Q: What is the target, and where is the site?

A: It is an animal diphthine methyl ester synthase, possibly just one domain. The site consists mostly of two loops and nearby helices. Every structure and binding outcome here is predicted, and none is measured.

Q: Here is the target sequence: MSDMDYLYNFGETVSIVFWTETWKPESFYEKIKRNRQTGVHTLCLLDIKVKEQSLENLMRGKKIFEPPRFMSVSEAAEQLLEIIKKQRDEGEELALTEETLCVGLARVGANDQKIAVATLQQMAKEDLGGPLHSLIITGHMHPMEIEMLKMFAVDNSSFNKLRTLDGSTYYS

The starting binder is an antibody Fv: VH: QITLKESGPTLVKPTQTLTLTCTFSGFKSKLKNMSASWIRQPPGKALEWLALIKANDGKSNNPSLKSRLTVTKDTSKNQVVLTMTNMDPVDTATYYCARKSIIFPFGYWGQGTLVTVSS VL: DIQMTQSPSSLSTSVGDRVTITCRASQGIVFYLAWYQQKPGKAPKLLIYEASSLQSGVASRFSGSGSGTDFTFTISSLQPEDVATYFCQQNFNNIYTFGQGTKLEIK

How are the residues named?

A: HC and LC mark the binder's heavy and light chains. Numbering runs sequentially along each chain, without an antibody numbering scheme.

Q: Do LC V30M and LC E50Q together cost us anything in binding?

A: Yes, a large loss is predicted. In the starting design, LC V30 in CDR-L1 rests against target P143 and I146, while LC E50 in CDR-L2 forms a salt bridge with target K161. The candidate has no reliable placement. Methionine's length or the missing charge could be responsible.

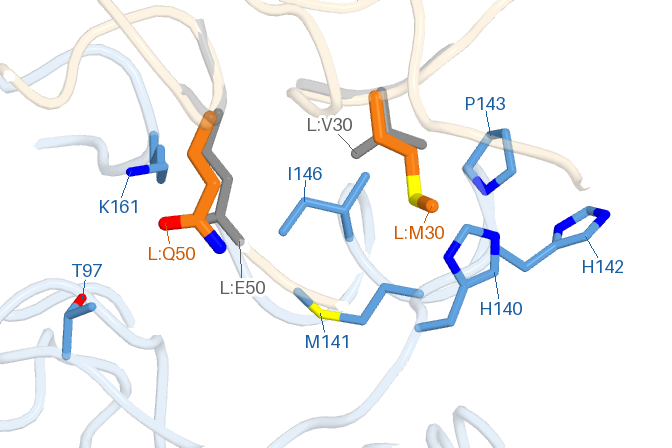
LC V30M and E50Q are overlaid on the earlier pose near target P143, I146 and K161, with old side chains gray, new ones orange and target residues blue. Only one of the repeated predictions is pictured each time, with dashes for its possible hydrogen bonds; a bond that most other predictions lack is treated as absent in the text.

Q: Could LC F92Y weaken the interaction?

A: Unlikely; predicted binding stays similar. Either ring at this CDR-L3 position lies against target H140 and P143, and the backbone hydrogen bond to H140 persists. The hydroxyl seems to add nothing, so the starting design remains the current lead.

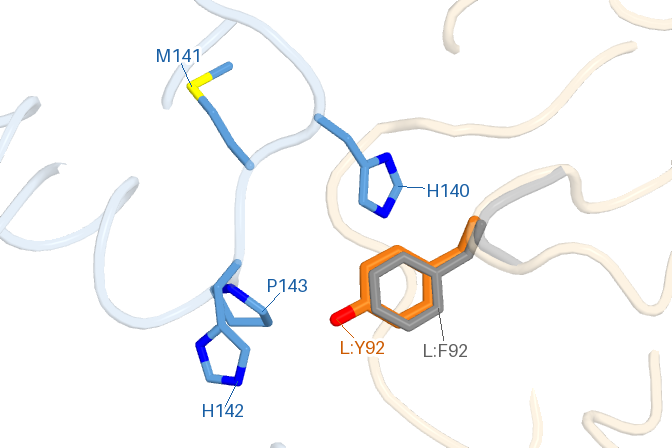
LC F92Y is shown beside target H140 and P143.

Q: Before I put LC Y32F on the order sheet, does it hurt binding?

A: Yes, predicted binding suffers badly. LC Y32 in CDR-L1 sits against target H140 and hydrogen-bonds to the backbone of target M141. Phenylalanine lacks only the hydroxyl yet gives no dependable pose, suggesting that this bond is an anchor.

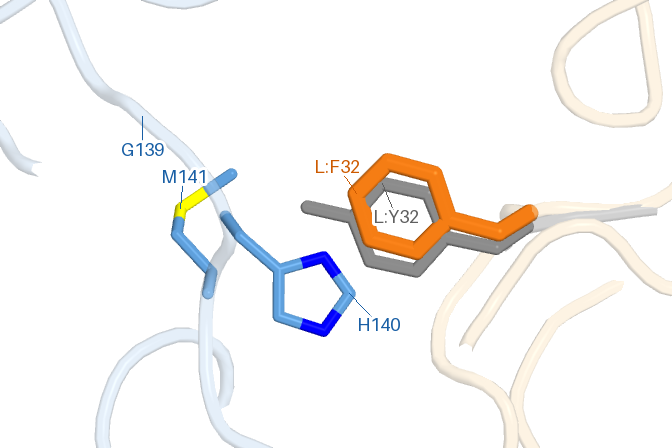
LC Y32F is overlaid on the earlier pose near target H140 and M141.

Q: Could HC K28E with LC S52D cost the binder some grip?

A: Yes, the modelled grip loosens greatly. HC K28 in CDR-H1 touches target E90 and hydrogen-bonds to its backbone, while LC S52 in CDR-L2 grazes target K161. No convincing pose remains. Glutamate cannot donate that bond and may be repelled by the acidic loop, though the two effects cannot be separated.

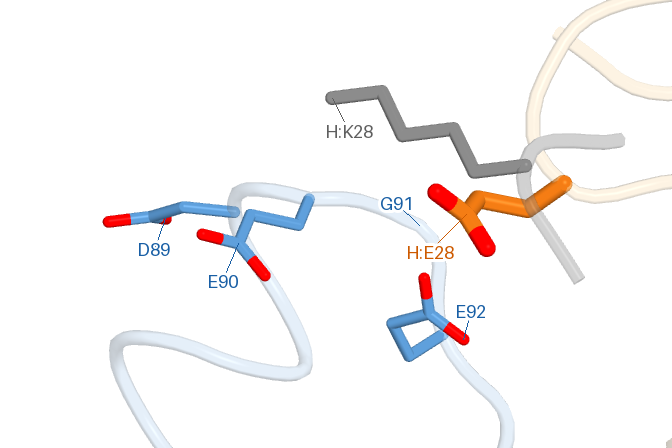
HC K28E is overlaid on the earlier pose near target D89, E90 and E92.

Q: Would HC S29V with LC S53M make a stronger or a weaker candidate?

A: Weaker, by prediction. In CDR-H1, HC S29V gives up a faint contact with target E92. In CDR-L2, LC S53M trades hydrogen bonds to target E99 and K161 for packing against E99. The pose shifts, the LC E50 salt bridge breaks, and LC F92 stops packing against target H140. The lost polar contacts may contribute.

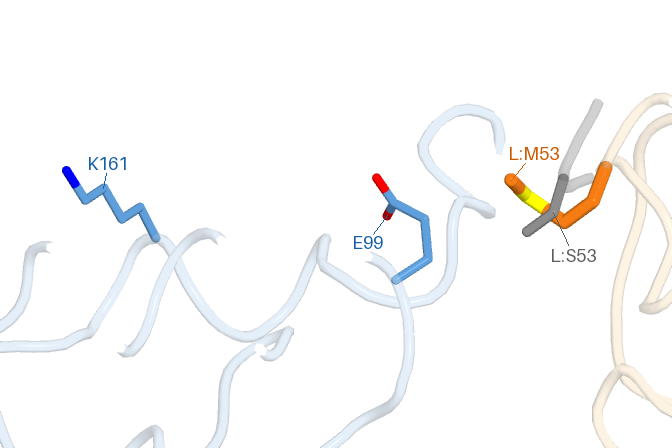
LC S53M is shown with target E99 and K161.

Q: Does HC S101R cost us anything in binding?

A: Yes, predicted binding falls steeply. HC S101 in CDR-H3 lies against target E93. Arginine looks like a natural charge partner, but the candidate cannot be placed with confidence. Its long side chain may not fit here.

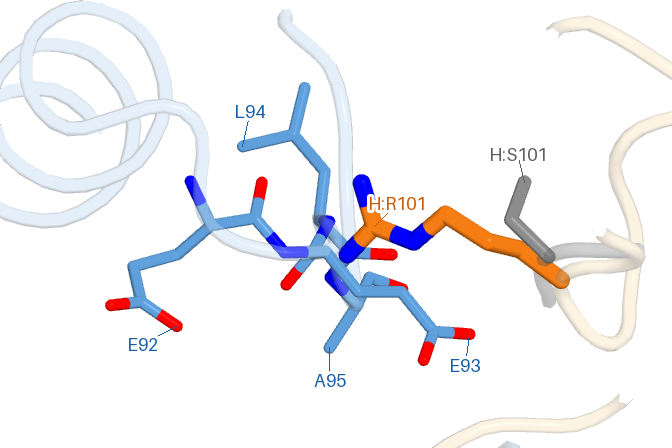
HC S101R is overlaid on the earlier pose near target E92 and E93.

Q: Could LC F92L weaken the interaction?

A: Yes, it is expected to weaken it severely. Replacing the ring that meets target H140 and P143 leaves no trustworthy pose. Since tyrosine is tolerated, a flat aromatic face probably matters more than hydrophobicity alone.

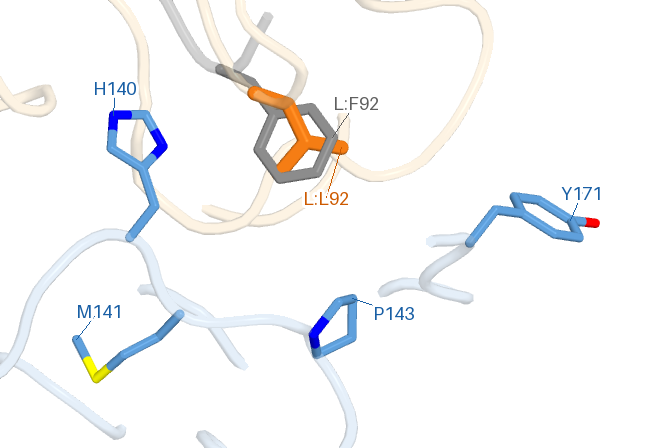
LC F92L is shown near target H140 and P143.

Q: Before I order HC I103L, does it hurt binding?

A: Yes, computed binding suffers heavily. HC I103 in CDR-H3 nestles against target L94, A95, L96 and T97, whereas leucine yields no reliable arrangement. The two are the same size, so the location of the branch probably matters.

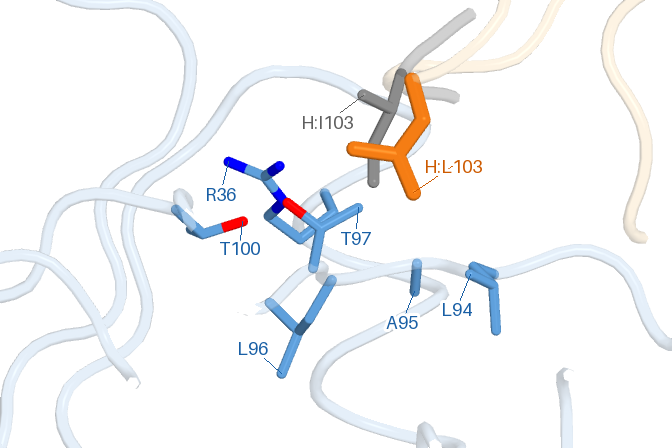
HC I103L is shown beside target L94 through T97.

Q: Could HC I103V cost the binder some grip?

A: No, the predicted grip tightens, and this becomes the current lead. Valine keeps the contacts with target L96 and T97, though those with L94 and A95 drop away, as does the LC E50 salt bridge. Like isoleucine, it branches at the beta carbon, which may preserve the loop's shape. The contacts alone do not explain the gain.

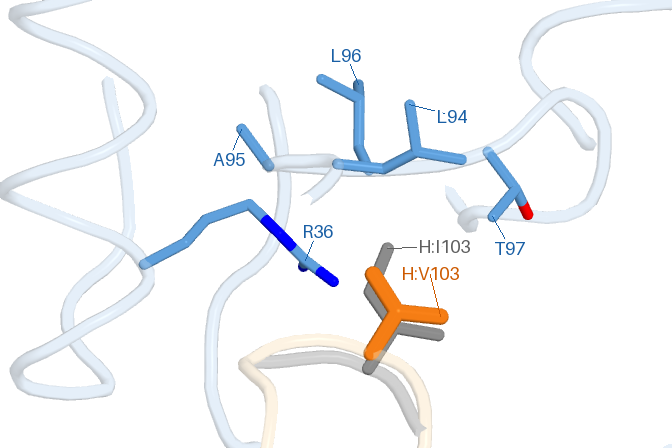
HC I103V is shown beside target L94 through T97.

Q: Would adding HC F104L and LC S52D make a stronger or a weaker candidate?

A: Much weaker, the prediction says. HC F104 in CDR-H3 leans on target L94 and T97, while leucine makes no lasting contact. LC S52D swaps a glancing touch on target T169 for a salt bridge with K161. The binder shifts, bringing HC K28 against target E90 but losing the packing of LC Y49 on target T97. The lost aromatic contacts may outweigh the new bridge.

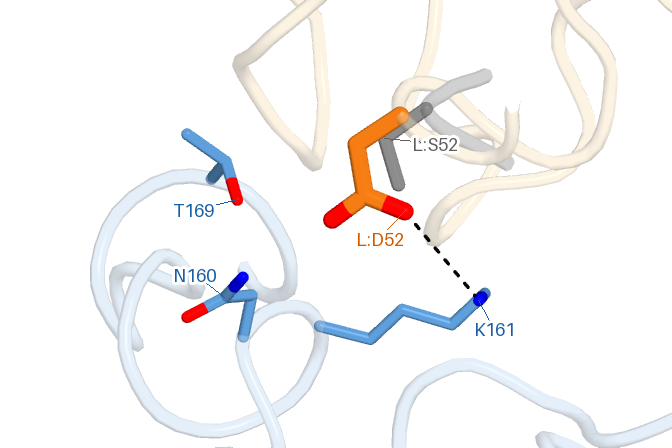
LC S52D is shown with target K161 and T169.

Q: Do HC A55F and HC F104Y cost us anything in binding?

A: No, they gain predicted binding, and both join HC I103V in the current lead. HC A55 in CDR-H2 has no consistent contact, but phenylalanine reaches target Q37. HC Y104 only skims target L94 and T97, where the old ring packs. As the pose shifts, LC E50 regains its salt bridge with target K161 and HC R99 loses its own with target E93. The added packing may help, but neither substitution can be credited alone.

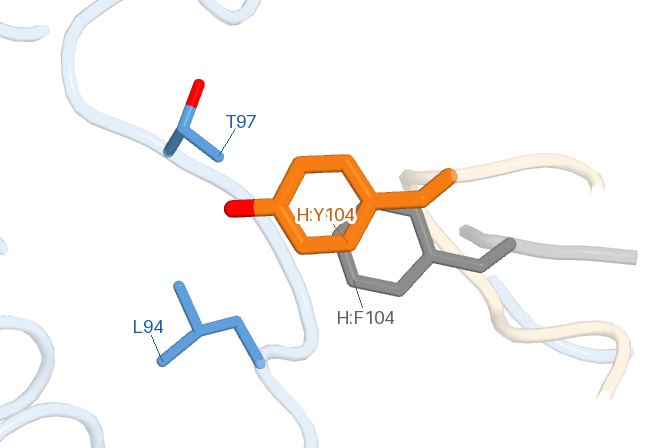
HC F104Y is shown with target L94 and T97.

Q: Could HC I102W weaken the interaction?

A: Yes, it is predicted to weaken it sharply. HC I102 in CDR-H3 fits among target K33, R36, Q37, E93 and A95, with a backbone hydrogen bond to E93. Tryptophan loses that bond and instead meets target R36, G39, G139 and H140, probably because it is too big for the original niche. New links from HC S29 to target E92 and HC R99 to target E93 do not compensate.

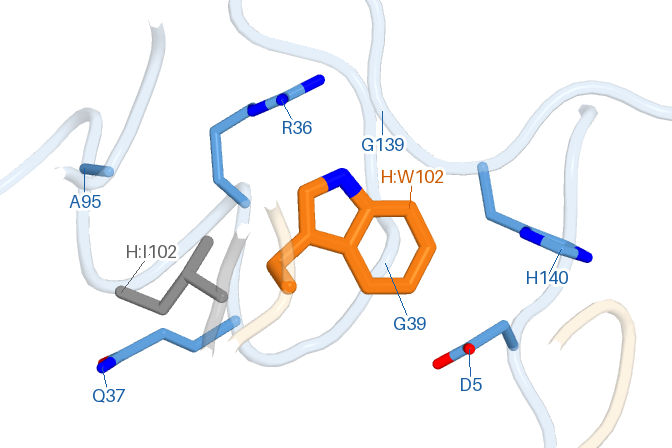
HC I102W is shown among target R36, G39, G139 and H140.

Q: Before HC Y104W with LC Y49L goes on the order sheet, does the pair hurt binding?

A: Yes, modelled binding suffers greatly, with no credible pose. In the current lead, HC Y104 only brushes target L94 and T97, while framework residue LC Y49 both packs against T97 and hydrogen-bonds to it. Leucine's side chain cannot make that bond, and tryptophan may crowd the area.

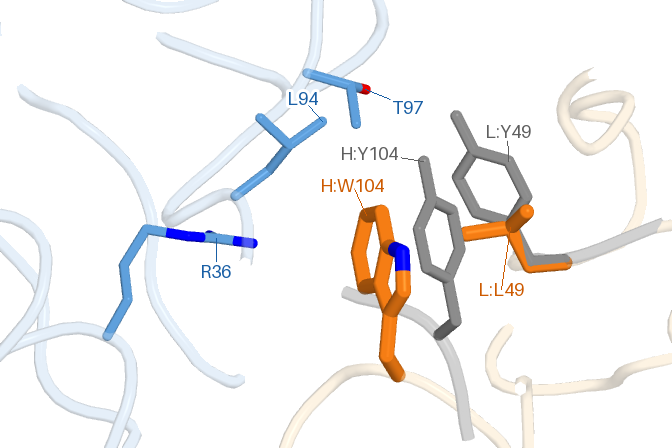
HC Y104W and LC Y49L are overlaid on the earlier pose near target L94 and T97.

Q: Could LC Y49Q alone cost the binder some grip?

A: Yes, the computed grip loosens drastically. Glutamine scarcely reaches target T97, losing both the packing and the hydrogen bond. HC R99 recovers its salt bridge with target E93 and LC F31 gains contact with target I146, but neither makes up for it. Polarity alone apparently cannot replace tyrosine's ring and hydroxyl.

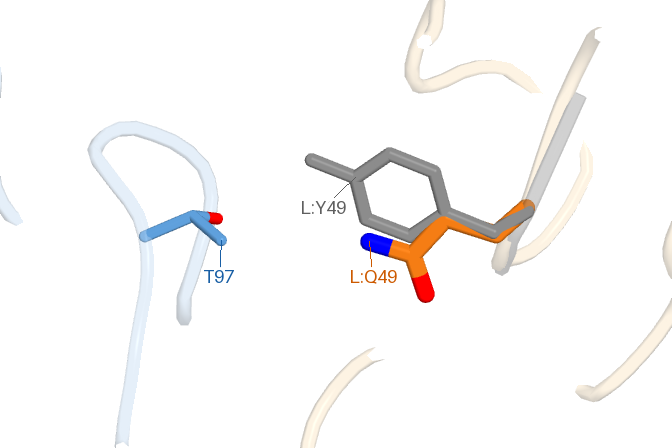
LC Y49Q is shown beside target T97.

Q: Would HC V103A be a stronger or a weaker candidate?

A: Weaker, it seems from the prediction. In the current lead, HC V103 touches target L94, L96 and T97. Alanine keeps the first two and adds a backbone-to-backbone hydrogen bond with L94, but loses T97. HC S29, R99 and Y104 gain contacts with target E92, E93 and T97, respectively. Even so, a lone methyl group probably underfills this spot.

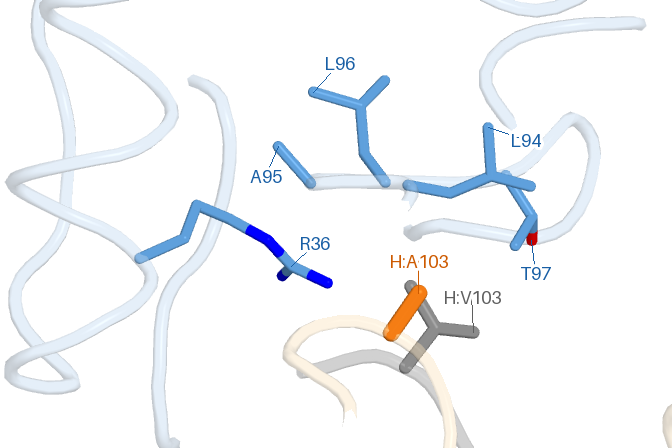
HC V103A is shown with target L94, L96 and T97.

Q: Does HC S101E cost us anything in binding?

A: No, predicted binding improves, making this the current lead. Like serine, glutamate rests against target E93, now bringing two negative charges close together. The pose shifts, and LC E50 loses its salt bridge with target K161. These contacts do not account for the improvement.

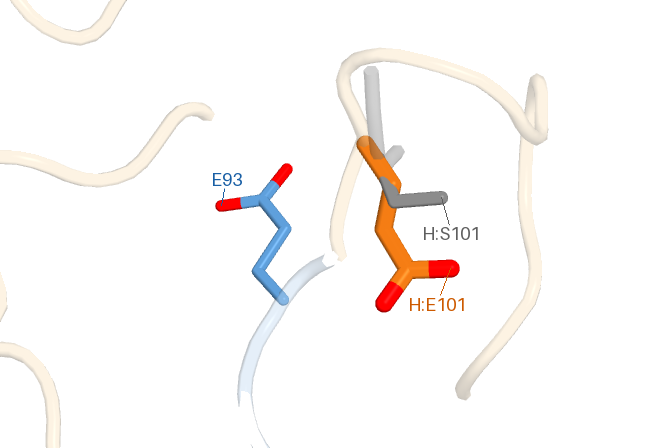
HC S101E is shown beside target E93.

Q: Which design comes out best overall?

A: The one carrying HC A55F, S101E, I103V and F104Y, with LC unchanged. It is predicted to bind far better than the start, and its interface is modelled with confidence.

Its sequence is: VH: QITLKESGPTLVKPTQTLTLTCTFSGFKSKLKNMSASWIRQPPGKALEWLALIKFNDGKSNNPSLKSRLTVTKDTSKNQVVLTMTNMDPVDTATYYCARKEIVYPFGYWGQGTLVTVSS VL: DIQMTQSPSSLSTSVGDRVTITCRASQGIVFYLAWYQQKPGKAPKLLIYEASSLQSGVASRFSGSGSGTDFTFTISSLQPEDVATYFCQQNFNNIYTFGQGTKLEIK

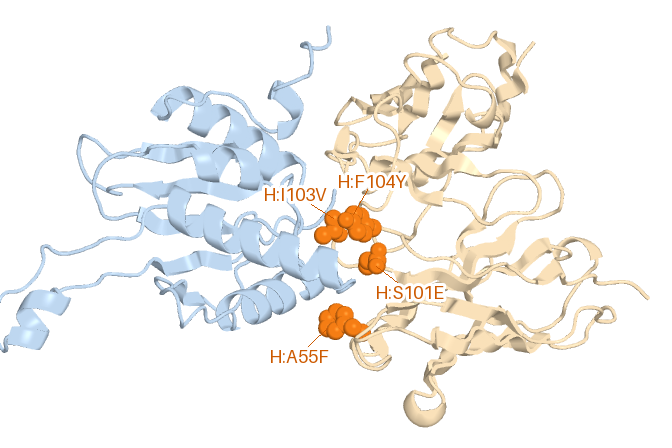
The final complex shows the target in pale blue and the binder in pale orange, with HC A55F, S101E, I103V and F104Y as orange spheres.

Q: What does this target want from a binder?

A: The predictions favor compact, beta-branched hydrophobic residues in CDR-H3: HC I102 between the target helix bearing R36 and the loop bearing E93, and HC V103 against target L96 and T97. They favor HC F55 and Y104 as a pair, and glutamate at HC 101 despite the neighboring negative charge. HC K28 seems worth keeping for its bonds to target E90 and E92.

On LC, they favor tyrosines that both pack and hydrogen-bond, with Y32 at target H140 and M141 and Y49 at target T97, plus phenylalanine or tyrosine at LC 92. LC V30 and F31 cover the hydrophobic patch of target L101, M141, P143 and I146.

They argue against arginine at HC 101, tryptophan at HC 102, leucine or alanine at HC 103, and removing the hydroxyl at LC 32 or the rings at LC 49 and 92. Overall, shape and well-placed hydrogen bonds appear to guide predicted binding better than simple charge pairing.